A phenylalanine on a helix lies at the heart of this binding site, with lysines and glutamates nearby and the start of the chain running alongside. The target is an OmpA-like domain-containing protein from Flavobacteriaceae, and the binder is a nanobody, numbered sequentially rather than by an antibody scheme. All structures and binding changes here come from computation, not laboratory measurement.

Target sequence: MIQVTQGDDLAKVFKIENIYFDFDKSNIRYDASVQLAKILEVMQEYPKMKIDVRSHTDSRGSDSYNMALSDRRVKSTIKWLIANGVSADRLTGRGYGESQLTNHCSNGVDCSKEEHQANRRSEFIIVSME

Starting nanobody: QVQLQESGGGLVQAGGSLRLSCAASGTISRVSITGWYRQAPGKERELVASILSSGIADYADSVKGRFTISRDNAKNTVYLQMNSLKPEDTAVYYCAVRQLVRLPRLVLQEYWGQGTQVTVSS

Co-folded model of the target and the binder:
Amino acid sequence: MIQVTQGDDLAKVFKIENIYFDFDKSNIRYDASVQLAKILEVMQEYPKMKIDVRSHTDSRGSDSYNMALSDRRVKSTIKWLIANGVSADRLTGRGYGESQLTNHCSNGVDCSKEEHQANRRSEFIIVSME
Amino acid sequence: QVQLQESGGGLVQAGGSLRLSCAASGTISRVSITGWYRQAPGKERELVASILSSGIADYADSVKGRFTISRDNAKNTVYLQMNSLKPEDTAVYYCAVRQLVRLPRLVLQEYWGQGTQVTVSS
């Protein structure tokens, strides 16, 4: 039994799989919508919950390119949630590009496909629950 | 408190079918995910399929098109229909429930069954 609090990532708490986008795209694919449905069900049952949506890229590409791409991906994710009934005032978020890598795979470092994939992620951080 | 009991495992020839059942006793939250996991000897436990209380299902790539997860809310039971079975599907299969409940703070609860053996012979 684990207490769920402000600052927790709903995706980690509920063990929701990462949402993926096609290369250079920000549209919500069907497989991503299955994962987002899990977030949606939580937010529908707990209507005072607010979340911050965050999107991250790997380091391949420029900082400015990745910032813009991740920002578009967050906007698409938020739009999907709003279209499915979450009030806009319960959602915030922005892209982070490659500014918060989980490993040493910065620009110019030779890393495996799996190491880069670890940095491509979305987060659903609980901002408030009341 | 939730208790989970799996049934339906056994020995089957490759290409055959089995249906696993996961019967839950106790109160299941309206926000819950019930999943089937499997663990082969020497390997880590992996998710096979999961289903939301709403009925939305999700599958591992290795079983898509062959396995179907479903639920019967009246019986508080989740099923895994396994078709076109392969020797690689041999494992102990576990049912698990992950749910959010307010007590009075929001809490994540996780419950596991004891597992049922599935053996697929070639």

Binder V101, in CDR3, only grazes target Y46. Is V101P predicted to bind better, worse or the same as the starting design? Far worse. No reliable pose emerges, perhaps because proline restricts the backbone beside binder L100, which hydrogen-bonds to Y46.

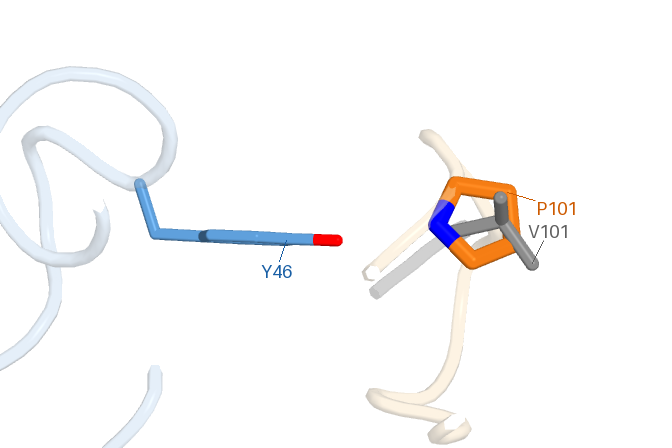
V101P beside target Y46, with the old side chain gray, the new one orange and the target blue. Dashes in these pictures mark polar contacts in a single prediction; a bond that most other predictions lack is treated as absent in the text.

Binder I33 rests on target F14 and K38, binder D58 salt-bridges to that lysine, and binder L106 lies against target V4, Y46 and M129. In which direction does I33Y+D58E+L106Q push predicted binding? Steeply downward, leaving no trustworthy pose. Tyrosine may crowd its neighbours, or polar glutamine may suit a greasy patch poorly, but the effects cannot be separated.

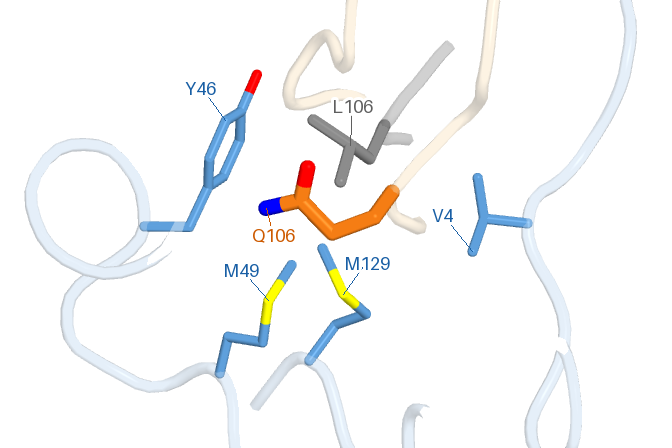
L106Q with target V4, Y46, M49 and M129.

Besides touching that patch, binder L106 makes a backbone hydrogen bond with target V4. What happens to predicted affinity with L106F? It holds about steady, and the edit is dropped. Phenylalanine keeps the bond and the contacts with target Y46 and M129, while binder L100 takes over the packing against V4. Either hydrophobic side chain seems acceptable.

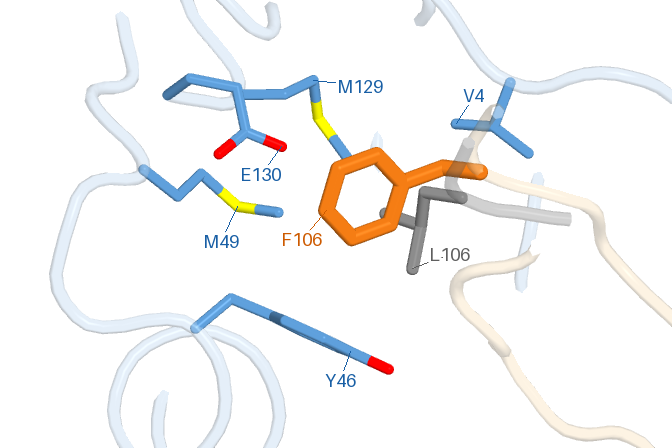
L106F with target V4, Y46, M49, M129 and E130.

Binder D58 sits near the like-charged target E17, but touches target V34, hydrogen-bonds to Q35 and pairs with K38. Is D58R expected to be better, worse or the same? Much worse. The nanobody cannot be placed with confidence, plausibly because attraction to K38 turns into repulsion.

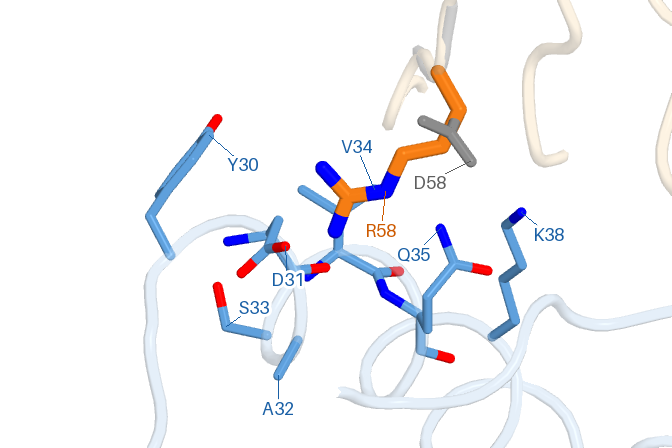
D58R laid onto the earlier design's pose, near target V34, Q35 and K38.

Binder V107, in CDR3, leans on target M1. Which way does V107I move modelled binding? It stays roughly put, so valine remains. Isoleucine reaches target Q3 as well as M1, but that extra contact apparently adds little.

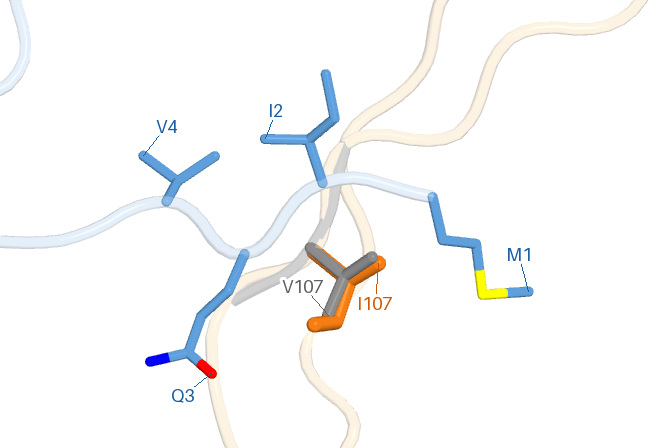
V107I with target M1, I2, Q3 and V4.

In CDR2, binder S54 hydrogen-bonds to target E41, and binder I56 brushes target V34 and A37. Binder L100 nestles among target F14, V42 and Y46. How does predicted affinity respond to S54T+I56V+L100I? It falls sharply, and no dependable pose is found. The edits look mild, but threonine and isoleucine branch next to the backbone, which a close fit might not allow. No single edit can be blamed.

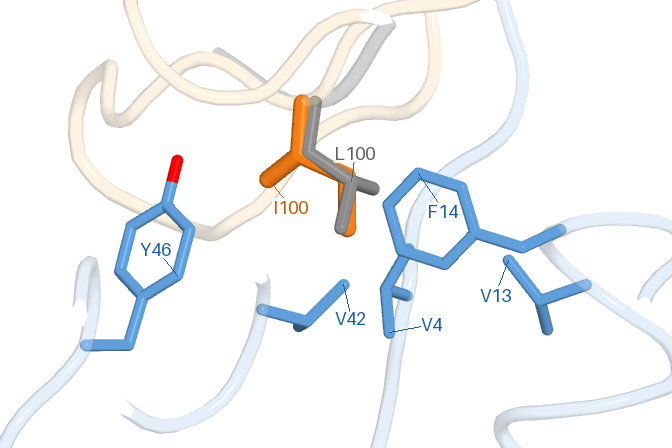
L100I with target V4, V13, F14, V42 and Y46.

Binder L108, in CDR3, presses on target V13 and F14 while its backbone bonds to that of target I2. Does L108A come out better, worse or the same in prediction? Better, and it becomes the best design so far. Alanine keeps the backbone bond and gives up the packing. The contacts do not explain the gain, though a smaller residue may let the loop settle more easily.

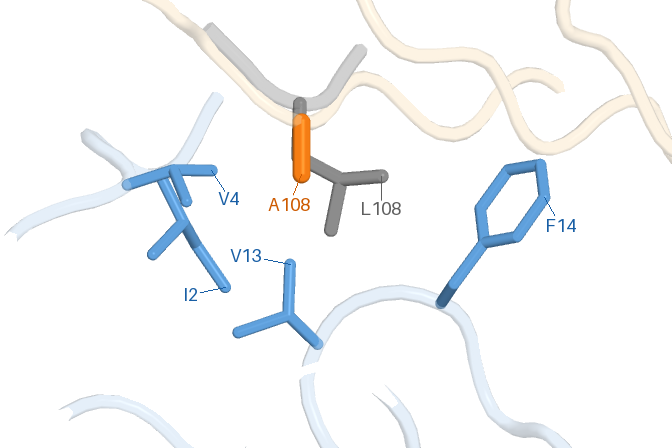
L108A with target I2, V4, V13 and F14.

In CDR1, binder R30 salt-bridges to target E45, and binder V31 sits against target F14, V42 and E45. Binder I56 still skims target V34 and A37. In which direction does R30K+V31I+I56V push computed binding? Downward, so the edits are discarded. Lysine touches E45 without the salt bridge, isoleucine adds contact with target E41, and the new valine grazes only V34. The lost charge pair is a plausible cause, though this step does not isolate it.

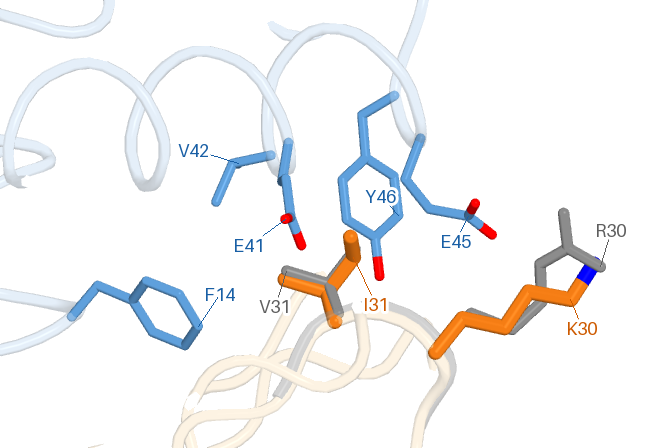
V31I and R30K with target F14, E41, V42, E45 and Y46.

Binder L52, in CDR2, lies along a target helix at A37, K38 and E41. What does L52E do to predicted affinity? It plunges, and no convincing pose remains. The likely trouble is a negative charge placed in a packed spot beside target E41.

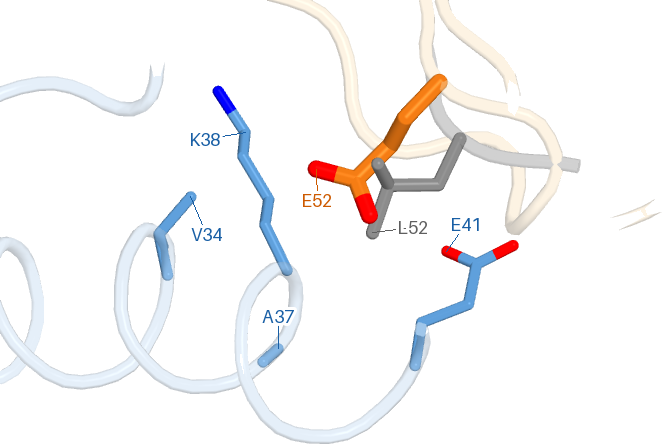
L52E with target V34, A37, K38 and E41.

With binder L52 still against those same residues, is L52I predicted to be better, worse or the same? Better, and it is carried forward with L108A. Isoleucine touches target A37, K38 and E41 just as leucine does, and binder S53 even loses a hydrogen bond to E41. The contacts offer no clear reason, although the new shape may fit the helix more comfortably.

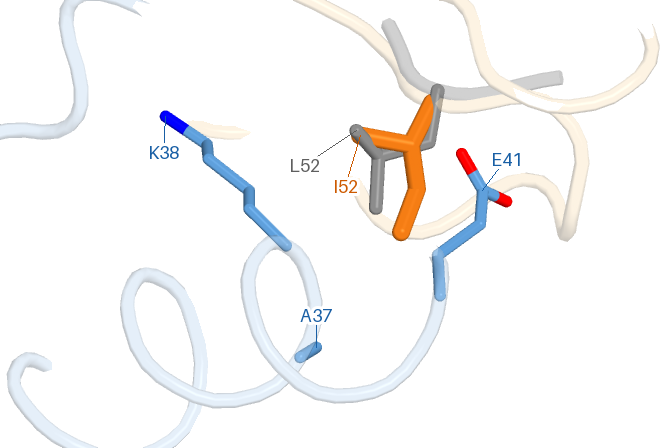
L52I with target A37, K38 and E41.

Binder S32 lightly meets target F14 and E41, binder S53 retains a backbone hydrogen bond to E41, and binder R105 rests on target Q3. Where does S32H+S53R+R105K send predicted binding? Upward, and all three edits join the best design so far. Histidine grazes F14, the new arginine only brushes E41, and lysine stays on Q3. Positive charge near E41 might help, but no new bond accounts for the gain and no edit can claim it alone.

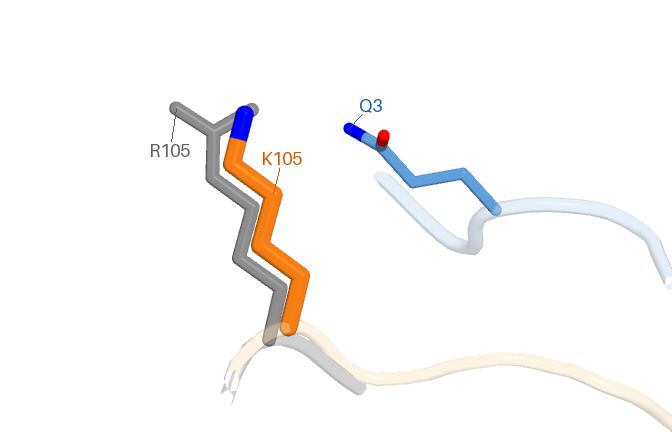
R105K beside target Q3.

Binder H32 now skims target F14, binder I52 contacts target A37 and E41, and binder A108 bonds to the backbone of target I2. How does predicted affinity change when H32S+I52L+A108L restores their starting residues? It falls, so the reversal is dropped. Serine still grazes F14, and the leucines regain target K38, V13 and F14. Other contacts shift too: binder R102 pairs with target E130, while binder S54 loses its backbone bond to target E41. The result agrees with the earlier single edits at 52 and 108, suggesting that added packing need not mean a better fit.

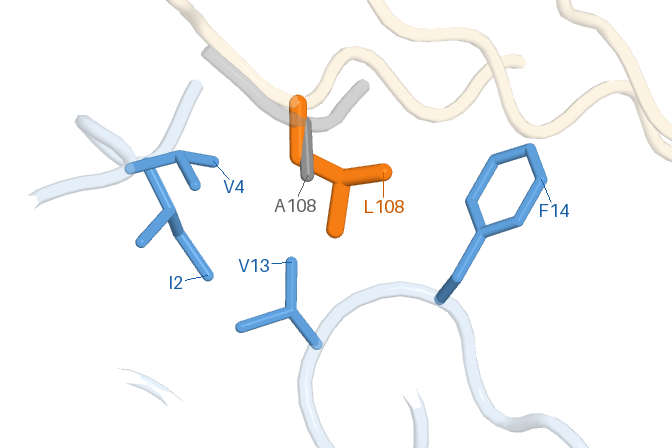
A108L with target I2, V4, V13 and F14.

Binder R98, in CDR3, lies against target F14 and K15, despite sharing the lysine's charge. Is R98D better, worse or the same for modelled binding? About the same, so arginine stays. Aspartate forms a salt bridge with K15 but leaves F14, and binder D58 loses its bridge to target K38. The gains and losses may simply cancel.

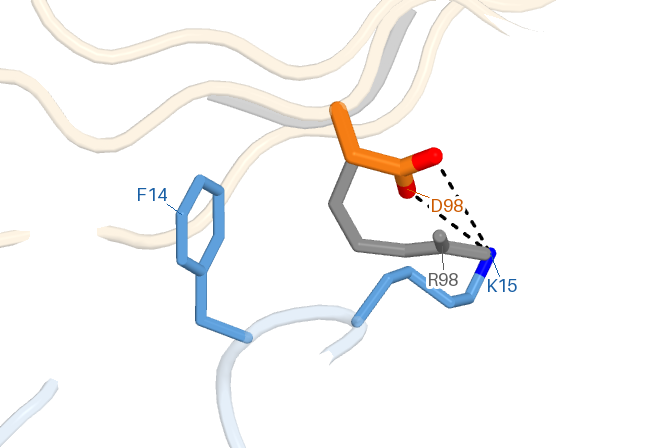
R98D with target F14 and K15.

Binder V31 contacts target F14, V42 and E45, binder D58 engages target V34, Q35 and K38, and binder K105 touches target Q3. Which way does V31H+D58E+K105R push predicted binding? Downward, and none of the edits is kept. Histidine hydrogen-bonds to target E41 but abandons F14 and V42, glutamate keeps Q35 and K38 but loses V34, and arginine hydrogen-bonds to Q3. Binder R30 also loses its bridge to E45. The new polar bonds probably fail to repay these losses.

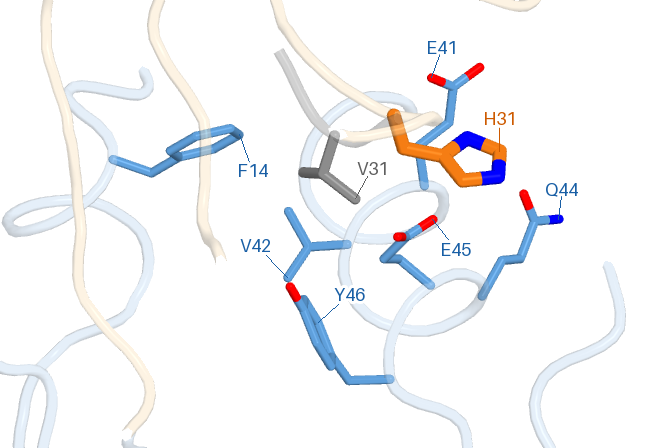
V31H with target F14, E41, V42, Q44, E45 and Y46.

Binder I52 sits on target A37 and E41, binder D58 pairs with target K38, and binder L100 covers target F14 and V42. What becomes of predicted affinity with I52F+D58Y+L100I? It drops steeply, and the nanobody takes a different pose. Phenylalanine meets target S33, A37 and W80, tyrosine meets target R29, Y30, S33 and W80, and isoleucine moves to target A37 and E41. Together, the added bulk, lost charge and altered branching may make the original fit untenable.

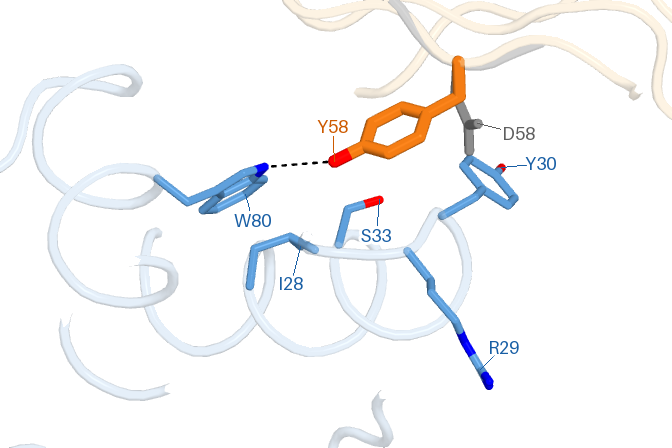
D58Y near target I28, R29, Y30, S33 and W80, with the old binder laid onto the variant's pose.

The best design overall carries S32H+L52I+S53R+R105K+L108A. It is predicted to bind far better than the starting nanobody, and its interface is modelled with confidence.

Final nanobody: QVQLQESGGGLVQAGGSLRLSCAASGTISRVHITGWYRQAPGKERELVASIIRSGIADYADSVKGRFTISRDNAKNTVYLQMNSLKPEDTAVYYCAVRQLVRLPKLVAQEYWGQGTQVTVSS

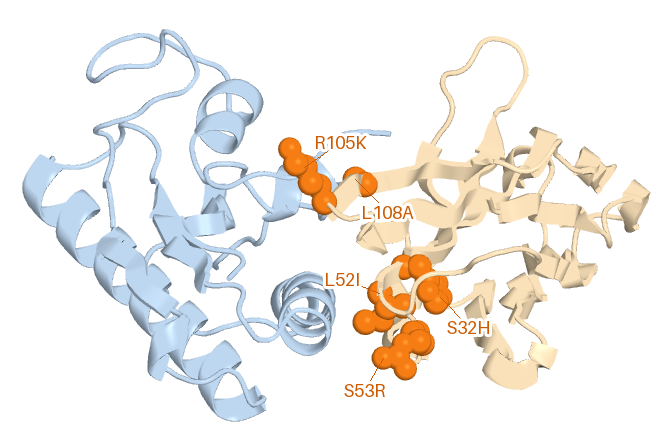
The final complex, with the target pale blue, the binder pale orange and side chains that differ from the start as orange spheres.

The predictions favor a hydrophobic centre, with binder V31, I33 and L100 gathered around target F14, and isoleucine at binder position 52 against target A37 and E41. Around it they favor matched polar partners: binder R30 for target E45, binder S54 for target E41, and binder D58 for target Q35 and K38. In CDR3, positions 106 and 108 bond to the backbone of target V4 and I2. Leucine or phenylalanine serves at 106, while alanine does better than leucine at 108. The clearest things to avoid are proline at binder position 101, a negative charge at 52 and a positive charge at 58. Isoleucine at 100 and larger residues at 31 also deserve caution, though they appear only alongside other edits.